# Mutations in a nanobody directed at a bacterial toxin

The site on this bacterial toxin posed a mixed chemical problem. Lysines and arginines lay among aliphatic and aromatic side chains, so a binder had to cover nonpolar surface while accommodating the charges beside it. The binder was a nanobody, which contacted the toxin mainly through three loops, CDR1, CDR2 and CDR3.

Target sequence: MKVFAWSAEKNEKLQRERSISFELVVSQIAAGKILDILEHPDQTRYAGQRLLVVEIDDYAFLVPFIETEQEIFLKTIIPSRKATKKYLKGGK

Starting nanobody: QVQLQESGGGLVQPGGSLRLSCAASGRIDSDDEMGWFRQAPGKGREFVASIIWDGGLTDYTDSVKGRFTISRDNAKNTMYLQMNNLKPEDTATYYCARGTWKYGSGPLDDYDHWGQGTQVTVSS

Predicted structure:
């Protein structure tokens, strides 16, 4: 099974500025809170990136990632009004 | 502190195009959400489009999909809204806005800085 990885510097920034961490995301994934997996809509700029759609406290977050054979590297954590409406409020 | 100034509004015939600009005077974080909203007379402010500053992720309200394109120029600290195939129902004051969010500290979809607005009028 592949492991989750991330930049320690990015994780510290997210915790400082957004009060959220990649550890929280991984805990939600382990709890079965993946709502979907999407291709990144901007493949010109972000080729090879996909998005995890993760539910945290009744809100949907987008977590861009790159997958190799050995790991799933998480890039950042972004709340999404669009995904919340689609997966939790309007489409559920 | 971010200050936002819209420009590019005007009077245009149906089917025409306008490009709105939103110049920001302060730093915009790579994960910040910037957005366009509009308000027609007698109506509430409605979401139009949003962009995550360095993430390339965009969102649009259904009525503008395929006609409007949100973009940004990081070097100029400016967000744009390219509006094509304009319709009379697009007539409104357009506002740019910045959202800064913290998990556990309030609404994740709230915007805390707003521009003064620019008028777009699509005459029939």
């Amino acid at each position: 099974m592949k492991v989750f990885a991330w930049s320690a510097e990015k994780n510290e920034k997210l915790q400082r500025e957004r009060s959220i961490s990649f550890e929280l995301v991984v805990s939600q994934i382990a709890a079965g809170k993946i709502l979907d997996i999407l291709e990144h809509p901007d493949q010109t700029r972000y080729a090879g990136q996909r998005l995890l759609v993760v539910e945290i406290d009744d809100y949907a977050f987008l977590v861009p990632f790159i997958e190799t054979e050995q790991e799933i590297f998480l890039k950042t954590i972004i709340p999404s009004r669009k995904a919340t409406k689609k997966y939790l409020k309007g489409g559920k | 502190q971010v200050q936002l100034q819209e420009s590019g509004g005007g009077l245009v015939q149906p089917g025409g195009s306008l490009r709105l600009s939103c110049a920001a005077s302060g730093r915009i974080d790579s994960d910040d959400e910037m957005g366009w909203f509009r308000q027609a007379p007698g109506k509430g402010r409605e979401f139009v489009a949003s962009i995550i500053w360095d993430g390339g992720l965009t969102d649009y309200t259904d009525s503008v999909k395929g006609r409007f394109t949100i973009s940004r120029d990081n070097a100029k600290n400016t967000m744009y809204l390219q509006m094509n195939n304009l319709k009379p129902e697009d007539t409104a004051t357009y506002y740019c806005a910045r959202g800064t969010w913290k998990y556990g500290s309030g609404p994740l979809d709230d915007y805390d800085h707003w521009g003064q607005g620019t008028q777009v009028t699509v005459s029939s």

Residues are numbered sequentially along each chain, without an antibody numbering scheme. All structures and outcomes were computed predictions, not measurements. Each design was compared with the working design, the best up to that point.

## CDR2 and CDR3

The first design combined D54G and G55K in CDR2, where Asp54 and Gly55 had made backbone hydrogen bonds to target Tyr46 and His40, respectively. In the presence of both mutations, predicted binding was greatly diminished. No reliable pose emerged. Trading an acid for a base near target Arg45 may have been unfavorable, but the two mutations could not be separated.

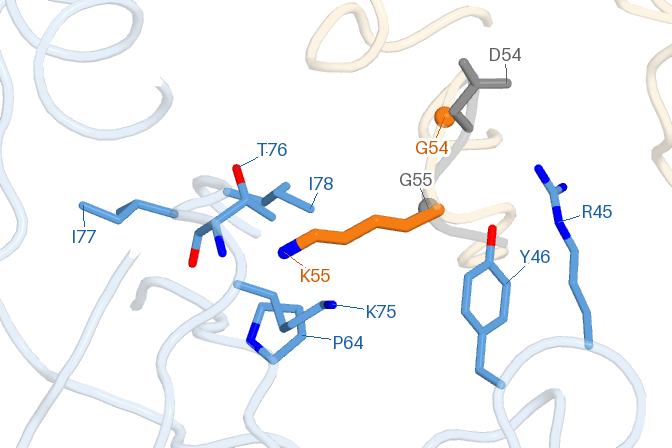
D54G and G55K laid onto the earlier pose near target Arg45, Tyr46 and Pro64, with old side chains gray, new ones orange and target residues blue. In every panel, a dashed line is a polar contact in that particular model; the text goes by what most predictions agree on, which may be fewer bonds.

D54L alone replaced the aspartate bonded to target Tyr46. The working design was roughly matched as a predicted binder and stayed in place. Leu54 kept the backbone hydrogen bond, suggesting that the negative charge was dispensable here.

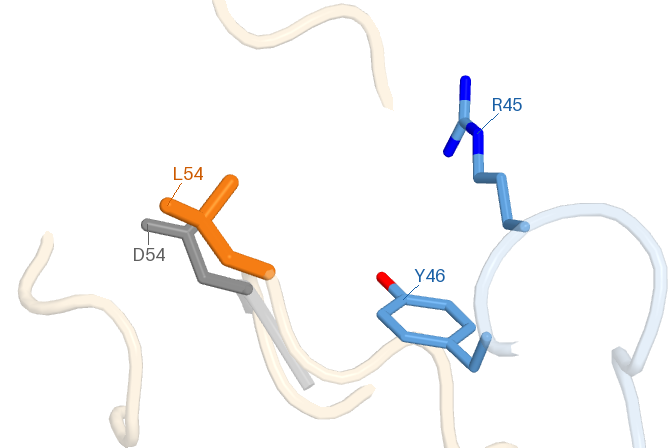
D54L beside target Arg45 and Tyr46.

T100L and Y111R altered two CDR3 residues that had only grazed target Arg18 and Arg81, respectively. Taking on both brought a large predicted loss of binding. Neither new residue held a steady contact, and binder Leu57 lost its packing against target His40. Leucine's bulk or arginine's charge could have been responsible.

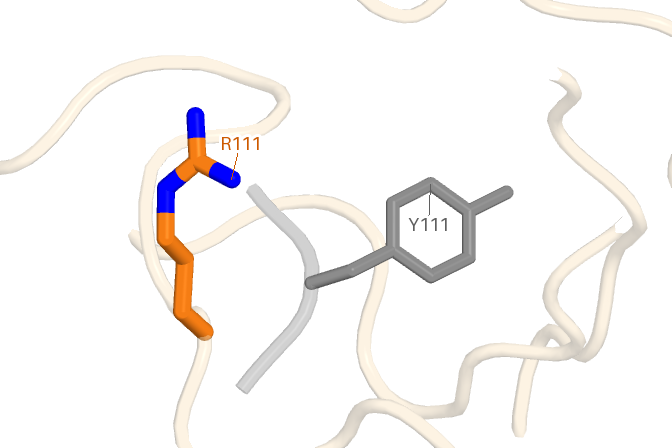
Y111R, with the old binder laid onto the new pose and no target residue close enough to draw.

W101E removed a tryptophan that had packed against target Arg18, Ile20 and Pro79 and made a backbone hydrogen bond to Arg18. With this mutation, the nanobody was predicted to bind far less readily. The model gave no dependable pose, probably because a charged carboxylate could not replace a broad ring on this largely nonpolar patch.

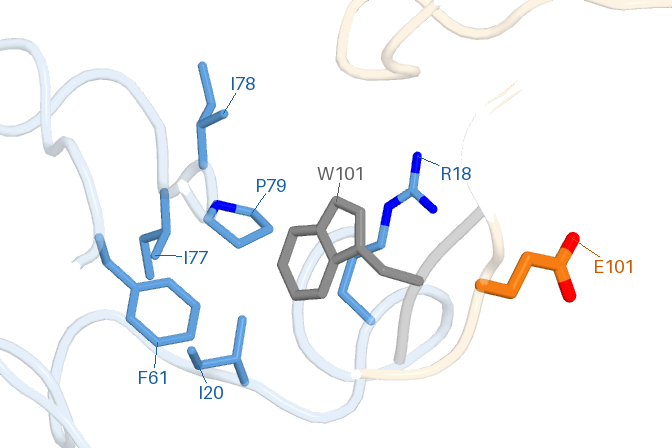
W101E laid onto the earlier pose near target Arg18, Ile20 and Pro79.

Y103V shortened a tyrosine that had lain against target Ser19, Ile20, Leu24, Ile56 and Asp57, hydrogen-bonding to Asp57 and, backbone to backbone, to Arg18. Given valine, the nanobody was expected to bind about as well, and the working design was retained. Val103 kept the backbone bond and packed against target Ser19, Ile20 and Phe61, while binder Trp101 gained target Ile77. The ring and hydroxyl therefore seemed replaceable.

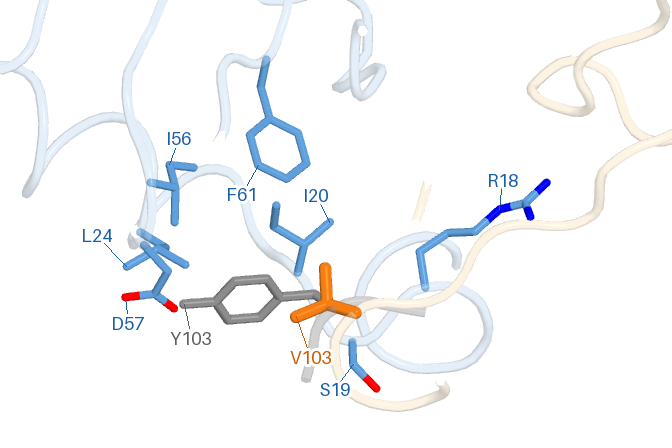
Y103V among target Arg18, Ser19, Ile20 and Phe61.

D54I again replaced the aspartate whose backbone bonded to target Tyr46. In its presence, predicted binding was diminished. Ile54 lost that bond and packed against target Thr76 instead. Unlike leucine, isoleucine branches at the beta carbon, which may have constrained the loop.

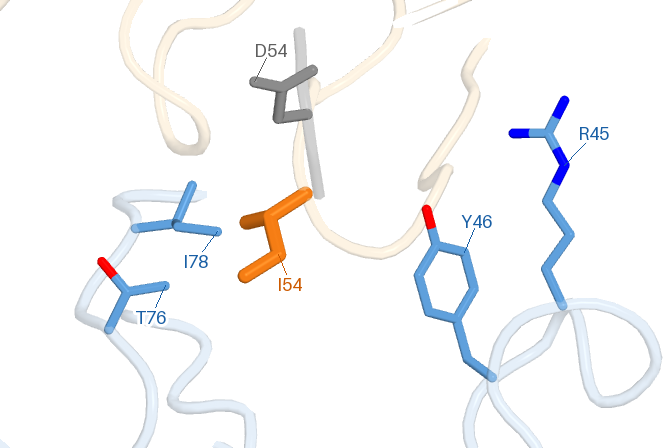
D54I near target Arg45, Tyr46 and Thr76.

D54T put a small polar residue at the same Tyr46 contact. The working design remained the better predicted binder. Thr54 preserved the backbone bond, so the contacts did not explain the decline, although threonine shares isoleucine's beta branch.

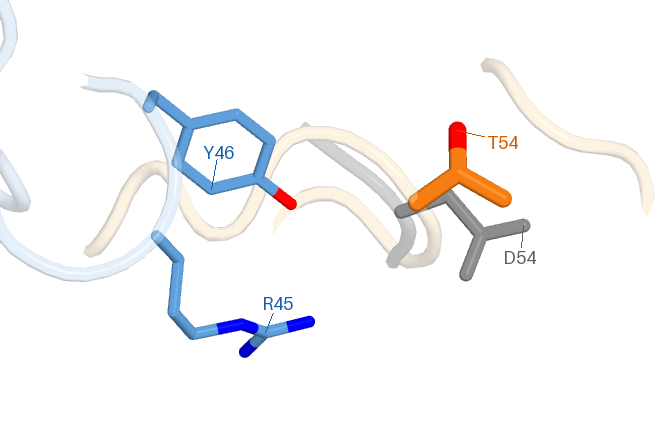
D54T beside target Arg45 and Tyr46.

Y103E placed an acid where the tyrosine had covered target Ile20, Leu24 and Ile56 and bonded to Asp57. The result was a large predicted loss of binding, and no pose could be assigned with confidence. Because valine had been tolerated, repulsion from target Asp57 was a likelier cause than loss of the ring.

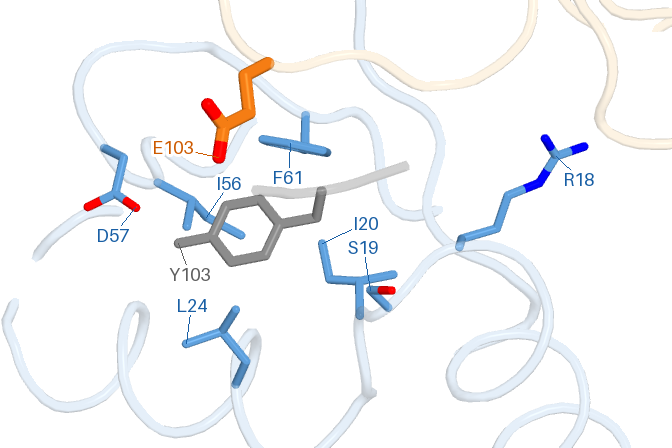
Y103E laid onto the earlier pose near target Ile20, Leu24, Ile56 and Asp57.

## CDR1

D31W replaced an aspartate that had formed a salt bridge with target Lys10 and both hydrogen-bonded to and packed against Thr76. So modified, the nanobody was predicted to bind less readily. Trp31 lay against target Gln49, Pro64, Lys75 and Thr76, but this packing apparently did not repay the lost polar bonds.

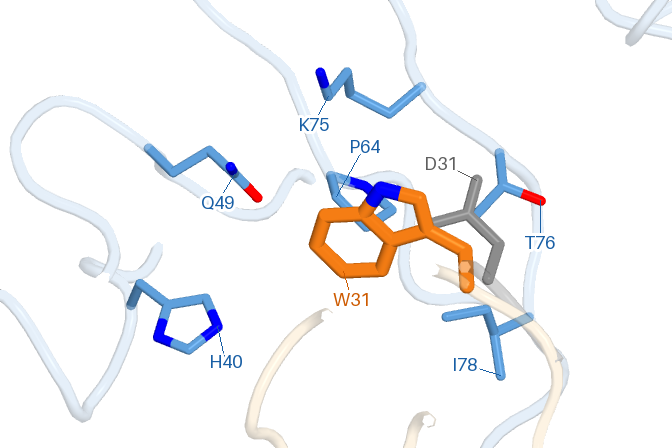
D31W near target Gln49, Pro64, Lys75 and Thr76, with the old binder laid onto the new pose.

D31Y exchanged the same partner of target Lys10 and Thr76 for tyrosine. This design was expected to bind worse. Tyr31 packed against target Lys10, Leu14 and Arg18 and hydrogen-bonded to Glu17. Two rings had thus found different contacts with the same outcome, pointing to the value of the carboxylate.

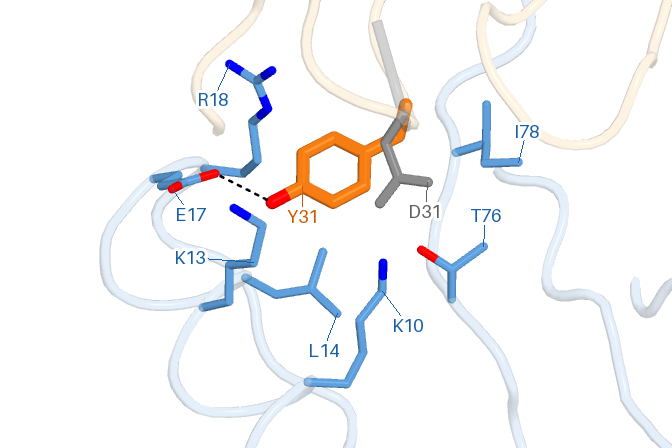
D31Y among target Lys10, Leu14, Glu17 and Arg18.

## CDR2 and the Arg81 region

G55M added a side chain where glycine had offered only a backbone hydrogen bond to target His40. In its presence, predicted binding was enhanced, and this became the working design. Met55 kept the bond and packed against target Pro64, suggesting that its flexible, nonpolar chain covered surface that glycine had left open.

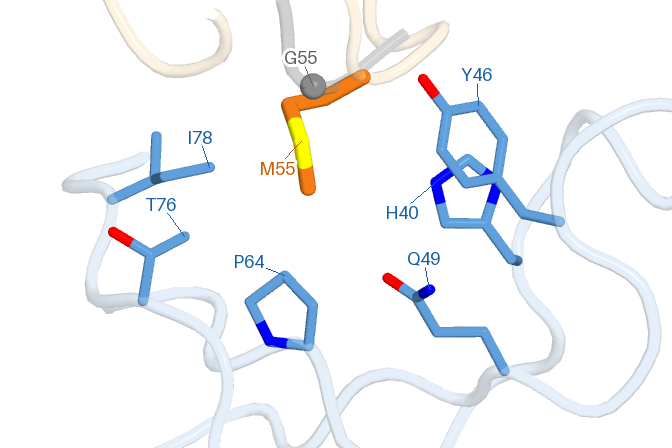
G55M near target His40 and Pro64.

M55D then replaced that methionine, with its contacts to target His40 and Pro64. The working design was by far the better predicted binder. Asp55 still touched Pro64 and hydrogen-bonded to His40 and, through the backbone, to Tyr46. The cost of stripping water from a charge beside proline may have outweighed these bonds.

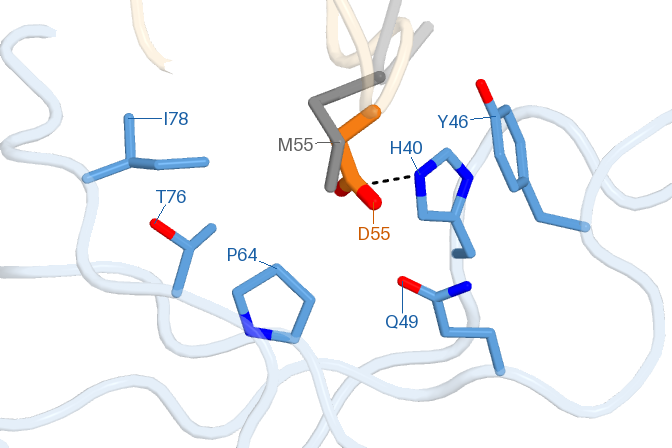
M55D near target His40, Tyr46 and Pro64.

D59V was combined with Y111R. In the working design, Asp59 formed a salt bridge with target Arg81 and packed against Lys82, while Tyr111 hydrogen-bonded to Arg81. Together the mutations produced a large predicted loss of binding. Neither new residue kept a stable contact, and binder Phe47 lost its packing on Arg81. Both changes made the binder more positive opposite a basic helix, a plausible cause, although neither was tested alone.

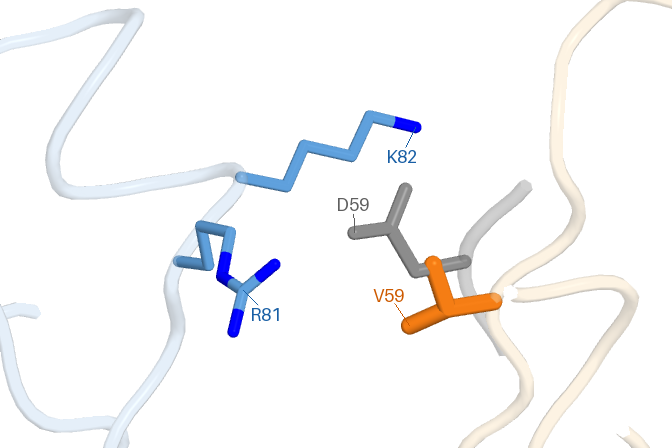
D59V near target Arg81 and Lys82.

## CDR3 and CDR1 around target Arg18

T100S removed a methyl group from a threonine that had only brushed target Arg18. The nanobody was now predicted to bind more readily, and the mutation was carried forward. Ser100 was just as marginal a contact, so the interface offered no direct explanation; a smaller residue may have eased the loop's conformation.

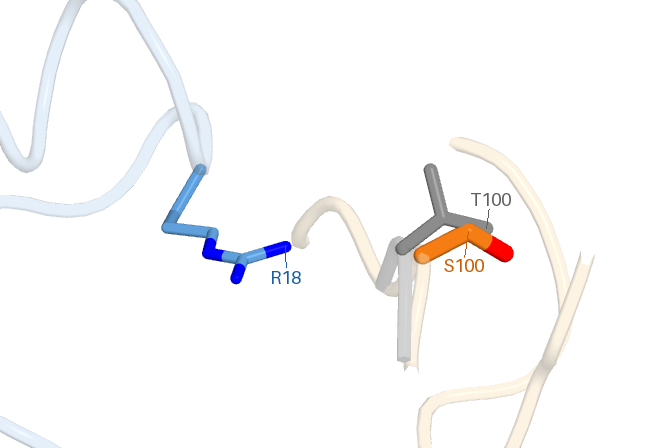
T100S beside target Arg18.

S100E lengthened and charged this residue at the fringe of target Arg18. Given glutamate, the nanobody was expected to bind much worse. Glu100 formed no salt bridge with Arg18, and new packing between binder Asp109 and target Arg81 did not compensate. Together with the earlier leucine design, this suggested limited room at position 100.

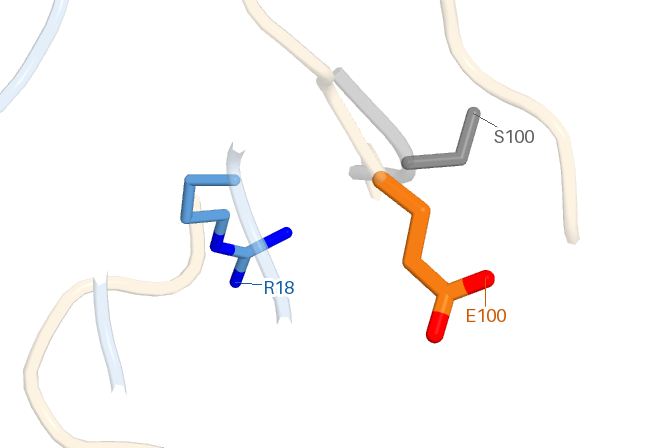
S100E beside target Arg18.

D31L was paired with D109P. Asp31 had bonded to target Lys10 and Thr76 and packed against Thr76 and Ile78, whereas Asp109 had lightly touched Tyr59 and Arg81. In the presence of both mutations, predicted binding was greatly diminished. Leu31 packed against target Arg18 and Ile78 without the polar bonds, Pro109 only skimmed Arg81, and binder Asp54 lost a salt bridge to target Arg45. The decline fitted the other replacements of Asp31, but proline may also have distorted CDR3.

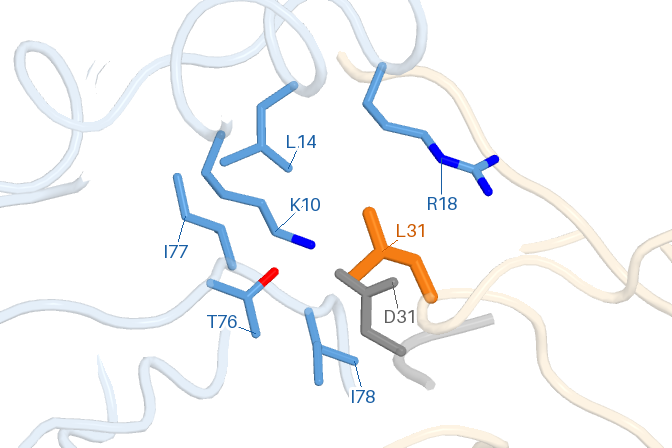
D31L among target Lys10, Arg18, Thr76 and Ile78.

Y103K introduced a base where tyrosine bonded to target Arg18 and Asp57 and covered Ile20, Leu24 and Ile56. The working design was approximately matched in predicted binding and was kept. The pose shifted: Lys103 retained the backbone bond to Arg18 and packed against target Ser19, Leu24 and Asp57, while binder Trp101 lost its own bond to Arg18. The contrast with glutamate supported the idea that Asp57 disfavored a neighboring acid.

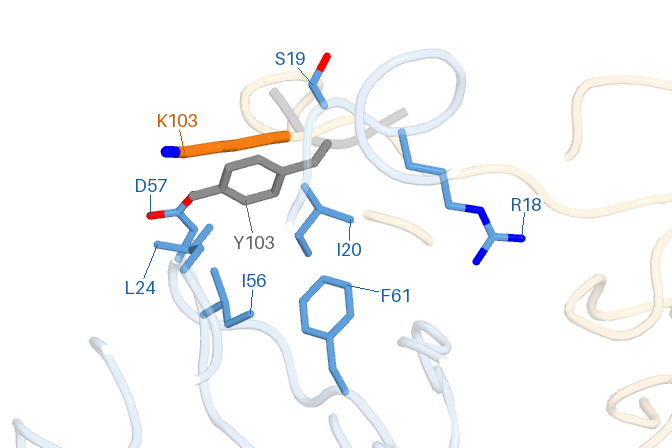
Y103K near target Ser19, Leu24 and Asp57.

G99D was combined with Y103F. Gly99 had made only slight contact with target Arg18, and Tyr103 had the same packing and hydrogen bonds as before. The pair gave a predicted improvement in binding and was adopted. Asp99 formed a salt bridge with target Arg81. Phe103 lost the bond to target Asp57 but kept the backbone bond and packing, and added Phe61. Binder Asp29 and Glu33 also gained salt bridges to target Arg18 and Arg81, respectively. Charge pairing and nonpolar packing may both have helped; neither mutation was isolated.

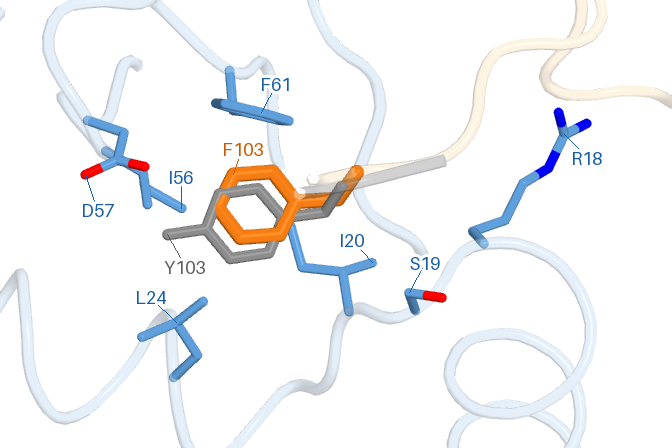
Y103F among target Ile20, Leu24, Ile56, Asp57 and Phe61.

## The interface as a whole

The best design carried G55M, G99D, T100S and Y103F. It had a confidently modelled interface and was predicted to bind far better than the starting nanobody.

Final nanobody: QVQLQESGGGLVQPGGSLRLSCAASGRIDSDDEMGWFRQAPGKGREFVASIIWDMGLTDYTDSVKGRFTISRDNAKNTMYLQMNNLKPEDTATYYCARDSWKFGSGPLDDYDHWGQGTQVTVSS

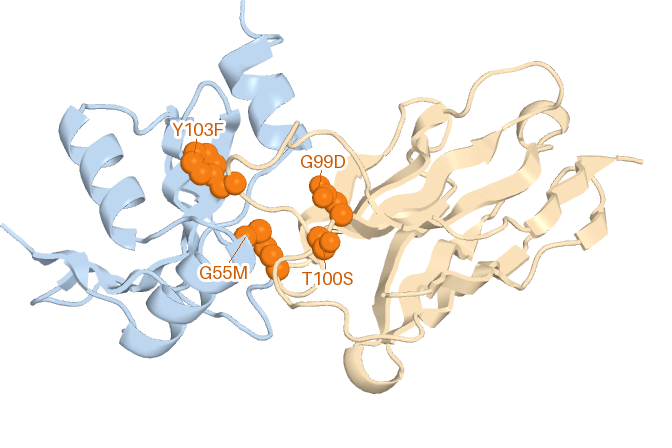
The final complex, with the target pale blue, the binder pale orange and side chains that differ from the start as orange spheres.

The predictions favored nonpolar contacts bordered by well-placed acids. In CDR3, Trp101 covered target Ile20 and Pro79, and Leu108 lay against target Tyr59, Phe61 and Pro79. Position 103 made a backbone bond to target Arg18 and accepted aromatic, aliphatic or basic side chains. Position 100 did best with small serine. In CDR2, methionine was preferred at 55, finally packing against target His40, Pro41, Leu51, Leu62 and Pro64, while aspartate or leucine suited 54.

Among the acids, Asp31, paired with target Lys10, was best supported. In the final model, binder Asp29 and Asp32 also paired with target Arg18, Glu33 and Asp99 with Arg81, and Asp59 with Lys85. Negative charge was not welcome everywhere, however: the predictions disfavored acids at binder positions 55, 100, 101 and 103, as well as beta-branched residues at 54 and aromatic rings at 31. Lysine at 55 and arginine at 111 were also suspect, although they were tested only alongside other mutations.